Biochemist: Which surface of the target does this antibody Fv cover? The target is a BrnT family toxin from Alphaproteobacteria.

Its sequence is: MEFEWDENKRLANIAKHGIDFRIAITVFLAPAALRRSDRNEERWITIGPVRHRLVAVVWTPRGEAKRIISARPARPDEREDYARHVGGHPVG

The starting design is: VH: QVQLVQSGAEVKKPGASVKVSCKASGYSSIFAAIHWVRQAPGQGLEWMGRIYSYLRFTKYAPRLQDRVTMTRDTSTSTVYMELSSLRSEDTAVYYCAREEGPISGMEYWGQGTTVTVSS VL: DVVMTQSPLSLPVTLGQPASISCKSSQSRFKEVLVFLLNWFQQRPGQSPRRLIYEGSIRASGVPDRFSGSGSGTDFTLKISRVEAEDVGVYYCMQGFYQPATFGQGTRLEIK

A model of the two together, with the target as the first chain:
């Protein structure tokens, strides 16, 4: 599995959300929910655990790689999506 | 504080099964997981698998996947590890270890359960 | 499975002197992320393992500041700045990024 990102966006995401893309890709190592989030291009949101919280990782396919666009705390509706897909109940 | 209390020592014959329990007390999050790790006499640590407290997802080490089963009883905060078709090389101390969140490591460990497999 | 190779396997140390333990991964794909899932454990004689370090360098709660972790890529180090009698035991590194999770073979620290 291959990943890529814009380095300036990685640094901006740390400043804005406190989440480094380098740790955010661990969301793909655990059970996660997936939803489409198309804009002008094919775009996906993977919702799953990163460290101790649910995180929404926004990405787009680039050949065999996933290009990471942003990573942020999951919103209430995304936490509900997660619970439905992996069988747990959302907590706080 | 989180405490993990395991069931007592067991002596088994080759070909039998053993089921070890691990009861957690204290705080638990939806991302908490229990790992099972074993240590043969004089040897290092071997990861056996992981079961989540709330999530319907369990992962076993490929070497053991045909013989190991992990289950949970959320009403008693207890997880179980069952190892079947026991061999003498399964003689070990079996530990449960709690991971409070994904990738946070095994923060709390049980006291260990000695399983002896002998004829 | 990814092999985590520790060296030395046996480490006799004089009280009050520093100690250093190396841990290397056999796998290097996405090695820049490995540090975030790199842990160190201490097992004192007759006891369960205890987590010392997580994310390569962060001390677990209650761990004295004489313990420190460092490293990146595939190469990691645990250091004890001044060894005390209570530090006797076996030290393990563990990686959780490559599946399945694997431990190093252990380093036995003894007072000489």
């Amino acid at each position: 599995m291959e990943f890529e990102w814009d380095e300036n966006k990685r640094l901006a995401n740390i400043a804005k959300h406190g989440i480094d893309f380098r740790i955010a890709i661990t969301v793909f190592l655990a059970p996660a929910a997936l939803r489409r989030s198309d804009r002008n291009e094919e775009r996906w949101i993977t919702i799953g655990p990163v460290r101790h919280r649910l995180v929404a990782v926004v990405w787009t396919p680039r050949g065999e790689a996933k290009r990471i666009i942003s990573a942020r705390p999951a919103r209430p509706d995304e936490r509900e999506d997660y619970a439905r897909h992996v069988g747990g109940h959302p907590v706080g | 504080q989180v405490q993990l209390v395991q069931s007592g020592a067991e002596v088994k014959k080759p070909g039998a099964s053993v089921k070890v329990s691990c009861k957690a007390s204290g705080y638990s999050s939806i991302f908490a997981a229990i790992h099972w790790v074993r240590q043969a006499p004089g040897q290092g640590l071997e990861w056996m698998g992981r079961i989540y407290s709330y999530l319907r997802f369990t992962k076993y080490a490929p070497r053991l996947q045909d013989r190991v089963t992990m289950t949970r009883d959320t009403s008693t905060s207890t997880v179980y590890m069952e190892l079947s078709s026991l061999r003498s090389e399964d003689t070990a101390v079996y530990y449960c270890a709690r991971e409070e969140g994904p990738i946070s490591g095994m923060e709390y460990w049980g006291q260990g359960t000695t399983v002896t497999v002998s004829s | 499975d990814v092999v985590m190779t520790q060296s030395p396997l046996s480490l006799p140390v004089t009280l009050g002197q520093p100690a250093s333990i190396s841990c290397k991964s056999s796998q290097s794909r996405f090695k820049e992320v490995l540090v975030f899932l790199l842990n160190w454990f201490q097992q004192r004689p007759g006891q369960s393992p205890r987590r010392l370090i997580y994310e390569g360098s962060i001390r677990a709660s209650g761990v004295p500041d004489r313990f420190s972790g460092s490293g990146s890529g595939t190469d990691f180090t645990l250091k004890i700045s001044r060894v005390e009698a209570e530090d006797v035991g076996v030290y393990y590194c563990m990686q959780g990024f490559y599946q399945p999770a694997t431990f190093g073979q252990g380093t036995r620290l003894e007072i000489k």

Structural biologist: It covers a patch of helices, strands and loops that mixes nonpolar and charged side chains. Every structure and outcome here is computed from a predicted interface, and none is measured. Numbering runs sequentially along each chain, with binder residues marked VH or VL.

Biochemist: The start is our working design for the first round. With VH Y52->I, does the binder become less sticky?

Structural biologist: Yes, it is predicted to be less sticky. This CDR-H2 tyrosine only grazes target A30 and P31, yet with isoleucine the binder cannot be placed reliably. The ring may fill space that a shorter, branched chain cannot. Tyrosine stays.

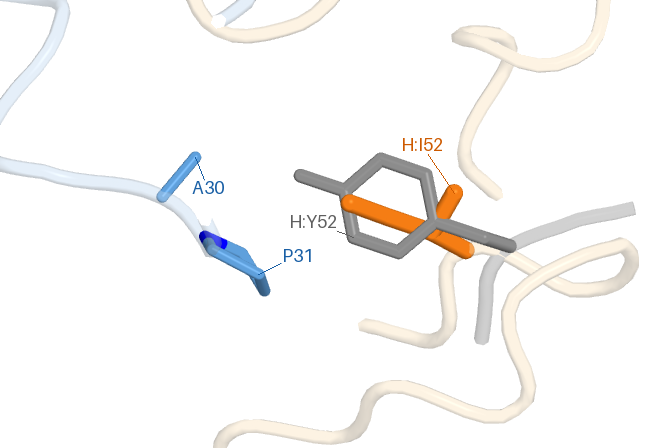
VH Y52->I is shown near target A30 and P31, with the old side chain gray, the new one orange and target residues blue. Each close-up shows one of several predicted models, with close polar atoms joined by dashes; the text counts only contacts that most of the models share.

Biochemist: Would VL F36->L raise or lower binding relative to the working design?

Structural biologist: Neither; predicted binding is about the same. Both side chains rest against target I23 from CDR-L1, so that nonpolar contact seems not to require a ring. Phenylalanine remains.

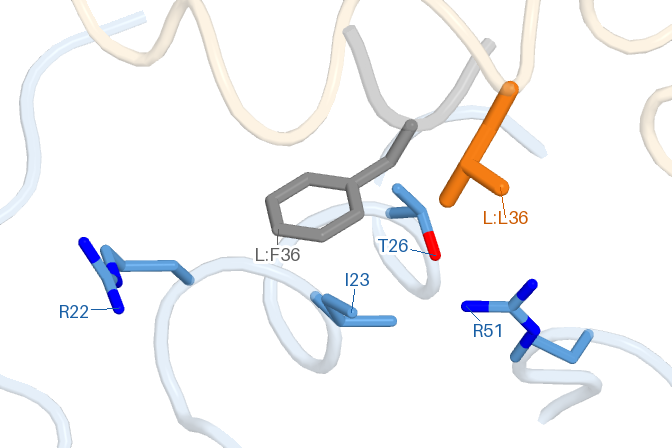
VL F36->L is shown with target R22, I23, T26 and R51.

Biochemist: What is the expected affinity change for VH Y52->K?

Structural biologist: A predicted decrease, so it is dropped. The light contact with target A30 and P31 gives way to an uncertain binding position. A flexible, charged lysine probably suits those nonpolar residues poorly, and like isoleucine it lacks the ring.

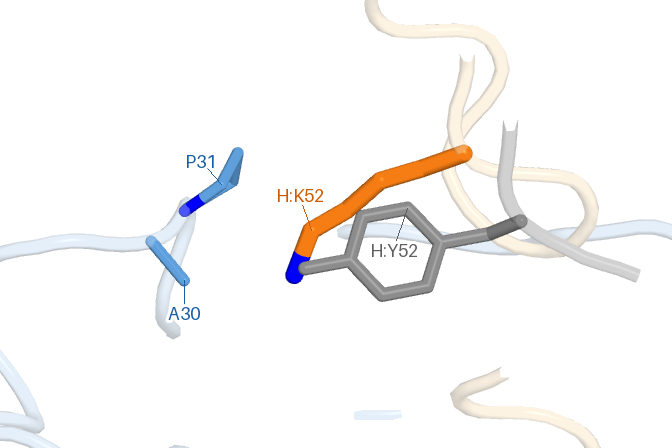
VH Y52->K is shown beside target A30 and P31.

Biochemist: True or false: VH F31->E / VL F30->M would boost affinity.

Structural biologist: False; modelled affinity goes down, and the pair is set aside. VH F31 in CDR-H1 lies against target P49, L54 and Y82, while VL F30 in CDR-L1 meets target E2 and F3. The variant has no dependable placement. Burying glutamate in a hydrophobic patch could be costly, but this round cannot separate the substitutions.

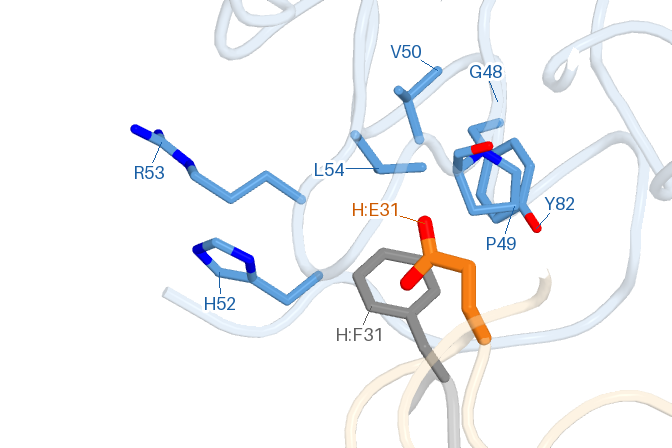
VH F31->E is laid onto the earlier design's pose, near target P49, L54 and Y82.

Biochemist: Should I worry about VL R29->L, or welcome it?

Structural biologist: Binding is predicted to worsen, so arginine stays. It reaches from CDR-L1 to form a salt bridge with target E2. Leucine cannot pair with that charge, which may be why the complex becomes uncertain.

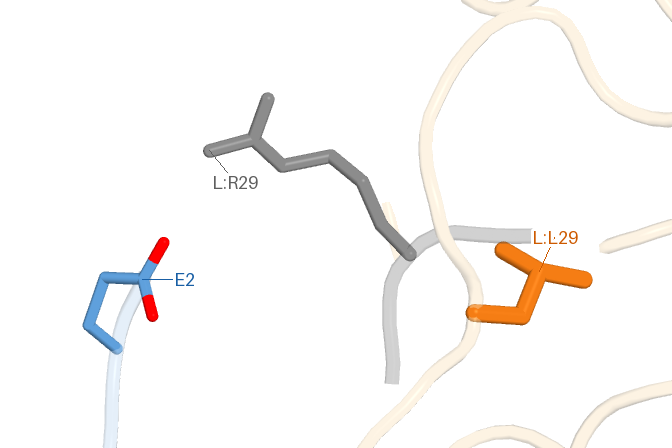
VL R29->L is shown with target E2.

Biochemist: Predict the consequence of VL F97->Y for target engagement.

Structural biologist: Weaker engagement is expected, and phenylalanine is kept. This CDR-L3 ring just brushes target L29, and the tyrosine variant has no clear docking position. Its hydroxyl might lack a partner in nonpolar surroundings, though so faint a contact explains little.

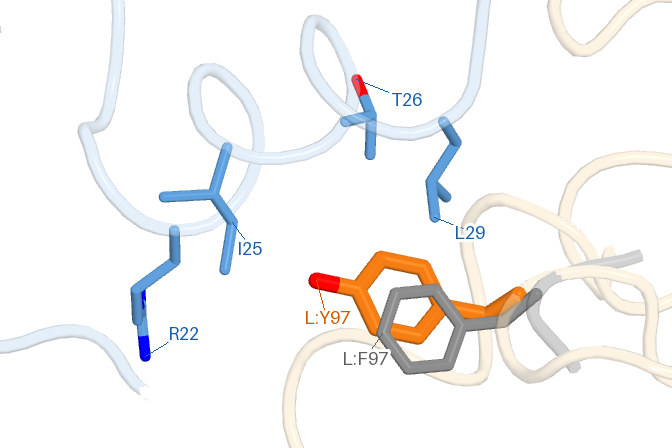
VL F97->Y is shown among target R22, I25, T26 and L29.

Biochemist: Does VL V33->I make the binder less sticky?

Structural biologist: No, it is modelled as about equally sticky. Valine in CDR-L1 contacts target I25; isoleucine also reaches target R22, and VH F57 picks up target V86. The extra contacts bring no evident benefit, so valine stays.

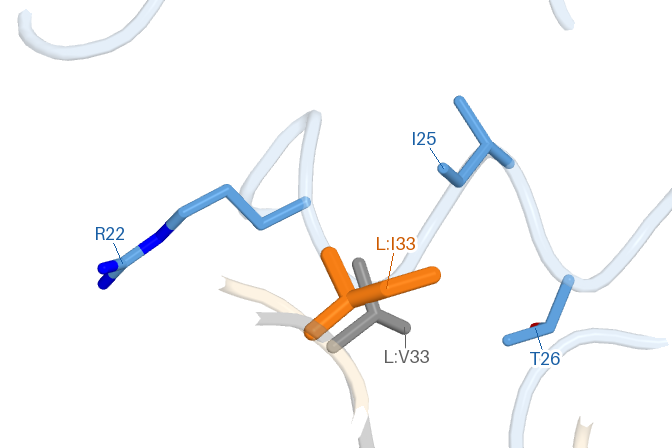
VL V33->I is shown with target R22, I25 and T26.

Biochemist: Would you expect VH S53->P / VH L55->S to raise or lower binding?

Structural biologist: Raise it, by a large predicted margin, and this becomes the working design. Both sit in CDR-H2. VH position 53 has no steady target contact before or after, and serine at VH 55 touches target V86 as leucine does. The gains are nearby: VH R50 hydrogen-bonds to the backbone of target L29, and VH Y52 settles against target A30. Proline may stiffen the loop while the smaller serine lets it approach, but neither can be credited alone.

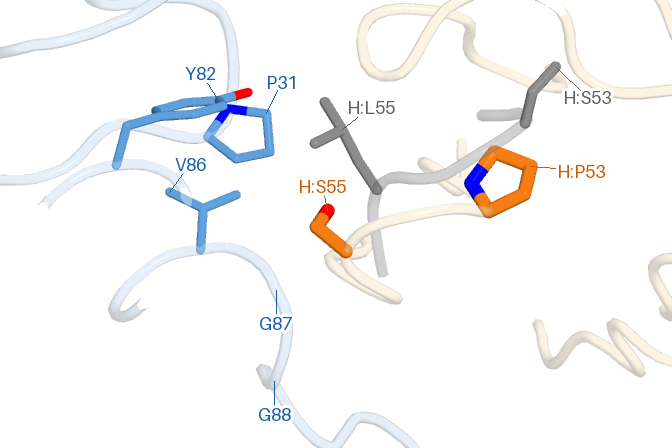
VH S53->P / VH L55->S is shown near target P31, Y82 and V86.

Biochemist: What affinity change is expected for VH S55->Q / VL V33->Q?

Structural biologist: A large computed decrease, so neither is kept. In the working design, VH S55 meets target V86 and VL V33 meets target R22 and I25. With the glutamines, no trustworthy arrangement emerges. A longer polar chain could fit poorly at either site.

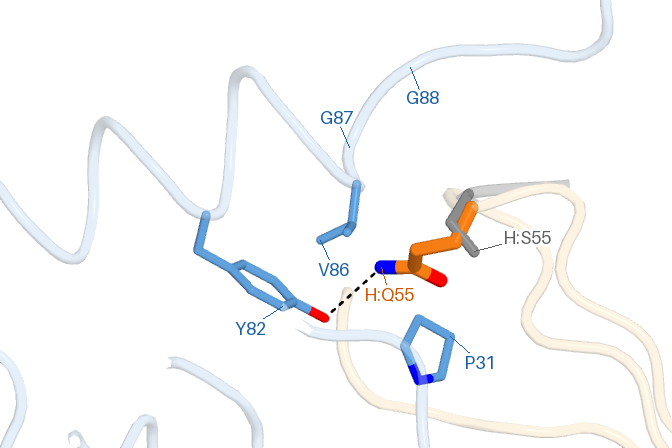
VH S55->Q is shown near target P31, Y82 and V86.

Biochemist: True or false: VL F30->M alone would boost affinity.

Structural biologist: True, predicted affinity goes up, and methionine joins the working design. It keeps phenylalanine's contacts with target E2 and F3 and adds target W5, perhaps because a flexible chain follows this surface better. VL R29 also gains packing against target E2, and VL F97 against target F3. That points to VH F31->E as the liability in the earlier pair, although the background differs.

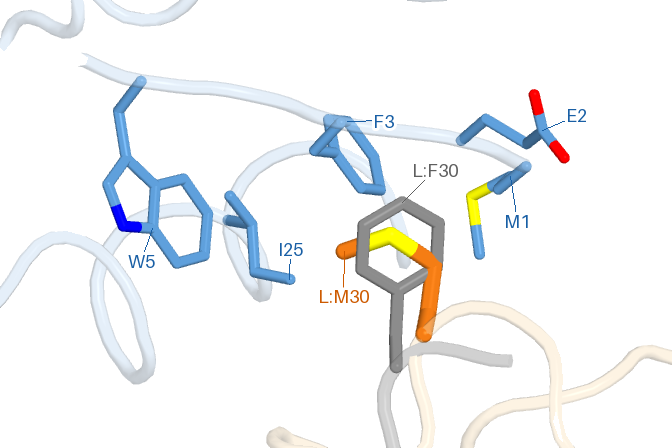
VL F30->M is shown with target E2, F3 and W5.

Biochemist: On this background, is VL R29->L cause for worry or for hope?

Structural biologist: Worry: binding is predicted to worsen sharply. Arginine now both lies against target E2 and pairs with its charge, while leucine again leaves the binder's position unresolved. Losses on two backgrounds suggest that this pairing matters, and arginine stays.

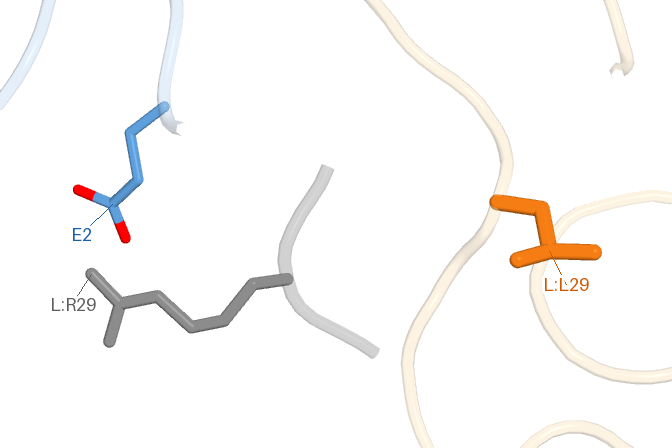
VL R29->L is laid onto the earlier design's pose, beside target E2.

Biochemist: What do you predict for engagement with VH S55->I / VL E32->D?

Structural biologist: Much weaker engagement is predicted, so both are dropped. Isoleucine touches target P31 as well as V86. In CDR-L1, glutamate skims target W5 and R22, and aspartate only the latter. Elsewhere, target L29 loses a backbone hydrogen bond from VH Y52 and its contact with VL L37. Added bulk may displace CDR-H2, though the shorter acid could contribute.

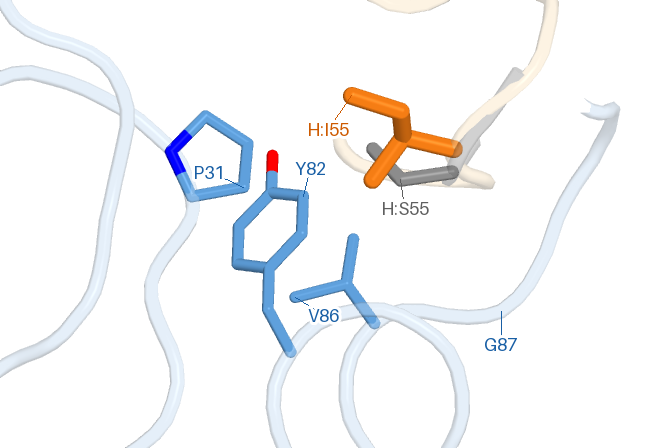
VH S55->I is shown with target P31, Y82 and V86.

Biochemist: Is the VH Y54->F variant less sticky?

Structural biologist: No, about equally sticky in the prediction. Tyrosine in CDR-H2 leans on target H89, and phenylalanine adds target G87 and G88. The hydroxyl appears dispensable, but the working design keeps tyrosine.

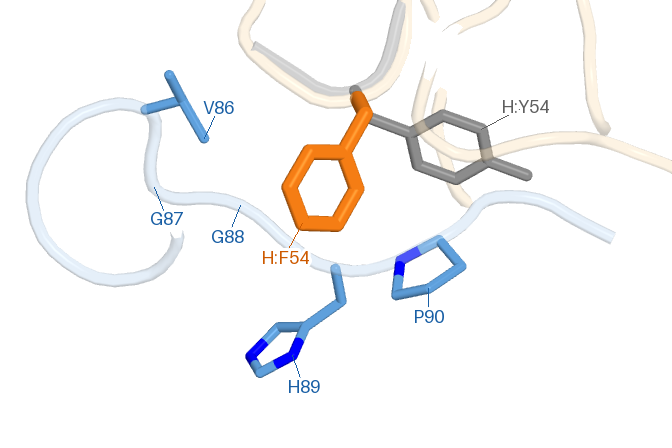
VH Y54->F is shown beside target G87, G88 and H89.

Biochemist: Would VH F57->L / VL E55->R raise or lower binding?

Structural biologist: Lower it greatly, by prediction, so neither carries forward. VH F57 in CDR-H2 rests on target P31, and VL E55 in CDR-L2 forms a salt bridge with target R51. The variant cannot be positioned with confidence. Setting arginine opposite arginine plausibly causes repulsion, but losing the ring may matter too.

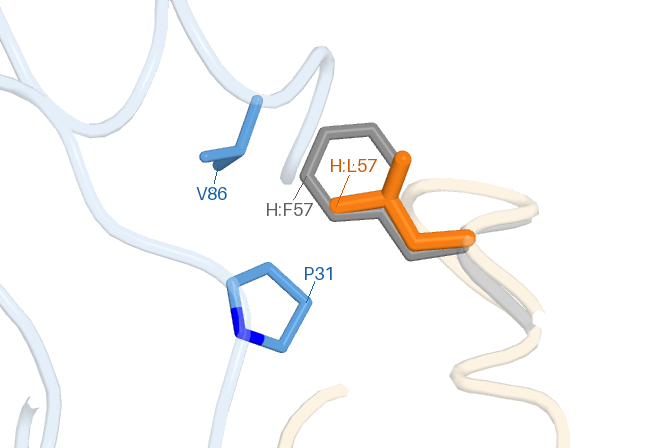
VH F57->L is laid onto the earlier design's pose, near target P31 and V86.

Biochemist: How is affinity expected to change with VH G101->D / VH P102->V?

Structural biologist: It is expected to increase, and both CDR-H3 substitutions enter the working design. Glycine scarcely reaches target R51 and H52, whereas aspartate lies against that histidine and hydrogen-bonds to it. Valine trades proline's contact with target P49 for one with target L29. Together these seem to outweigh the loss of the hydrogen bond from VH Y52 to the target L29 backbone, though their separate shares are unknown.

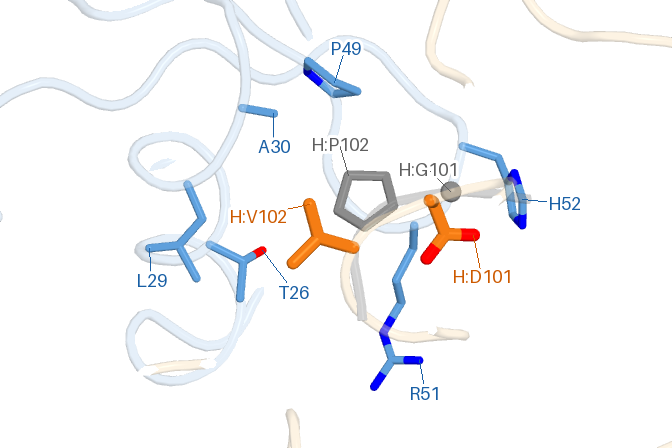
VH G101->D / VH P102->V is shown with target L29, P49, R51 and H52.

Biochemist: True or false: VH F57->T / VL E32->V would improve affinity.

Structural biologist: False; computed affinity falls, and the pair is left out. Phenylalanine spans target P31 and V86, while threonine reaches only the proline. Valine sits more firmly on target R22 than glutamate does. The lost aromatic coverage may dominate, but neither substitution is isolated.

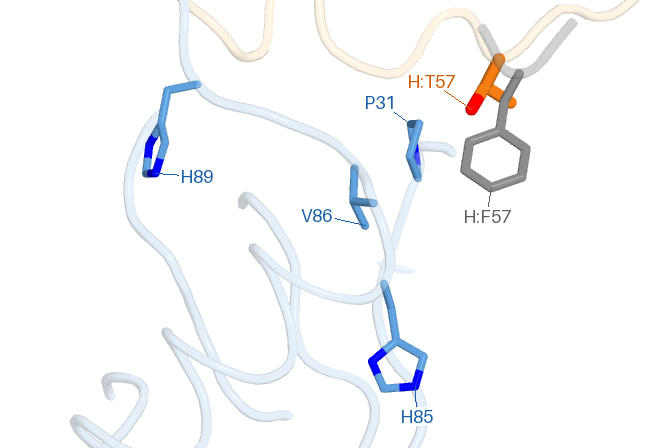
VH F57->T is shown with target P31, H85, V86 and H89.

Biochemist: Should VH S55->L / VL F36->L concern me or encourage me?

Structural biologist: Binding is predicted to worsen, so the working design stands. Leucine at VH 55 adds target P31 to its contact with target V86, but VH F57 loses that valine. Leucine at VL 36 keeps target I23 and exchanges target R22 for T26. Since VL F36->L alone is about neutral on the starting design, crowding at VH 55 is the likelier cause.

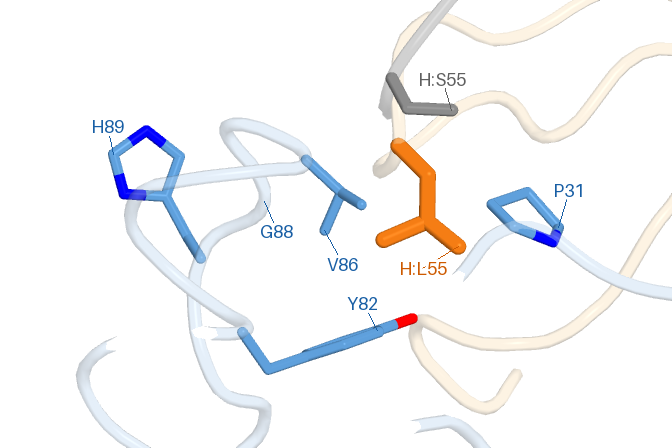
VH S55->L is shown near target P31, Y82 and V86.

Biochemist: Predict what VH R50->V does to engagement.

Structural biologist: Little or no change is expected. Arginine in CDR-H2 hydrogen-bonds to the target L29 backbone, valine makes no lasting contact, and VH F57 loses target V86. The contacts do not explain why these losses cost so little. Arginine stays.

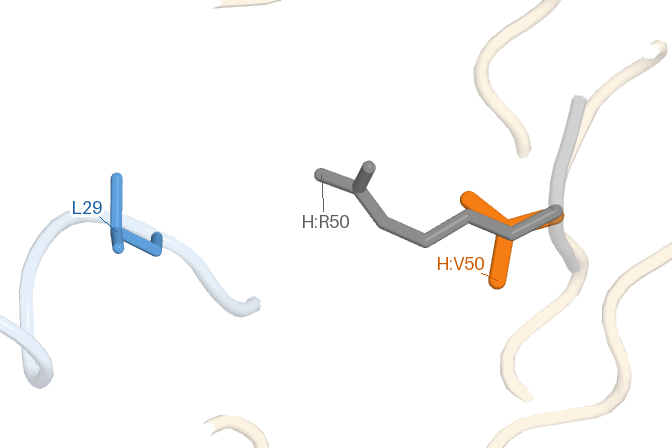
VH R50->V is shown with target L29.

Biochemist: Which design comes out best overall?

Structural biologist: The one carrying VH S53->P / VH L55->S / VH G101->D / VH P102->V / VL F30->M. It is predicted to bind far better than the start, with a confidently modelled interface.

Its sequence is: VH: QVQLVQSGAEVKKPGASVKVSCKASGYSSIFAAIHWVRQAPGQGLEWMGRIYPYSRFTKYAPRLQDRVTMTRDTSTSTVYMELSSLRSEDTAVYYCAREEDVISGMEYWGQGTTVTVSS VL: DVVMTQSPLSLPVTLGQPASISCKSSQSRMKEVLVFLLNWFQQRPGQSPRRLIYEGSIRASGVPDRFSGSGSGTDFTLKISRVEAEDVGVYYCMQGFYQPATFGQGTRLEIK

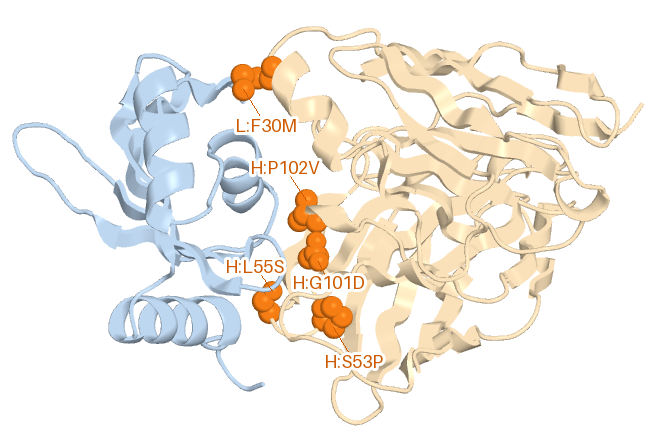
The whole final complex is shown with the target pale blue, the binder pale orange and side chains that differ from the start as orange spheres.

Biochemist: What does this target want from a binder?

Structural biologist: The predictions favor broad nonpolar contact supported by matched charges. VH F31 covers target P49, L54 and Y82, while the rings of VH Y52 and VH F57 meet target P31. VH I103 and VL V33, F36, L37 and F97 line the target helix from R22 to L29. Flexible methionine suits VL 30, against target F3 and W5. The favored charges are positive at VL 29, facing target E2, and negative at VL 55, facing target R51, with more direct evidence for the first.

They also favor two pairs: proline at VH 53 with a small serine at VH 55, and aspartate at VH 101 with valine at VH 102, which meet target H52 and L29 respectively. They disfavor isoleucine or lysine at VH 52, leucine at VL 29 and tyrosine at VL 97. Paired substitutions further suggest avoiding bulk at VH 55, an acid at VH 31, loss of the ring at VH 57 and charge reversal at VL 55.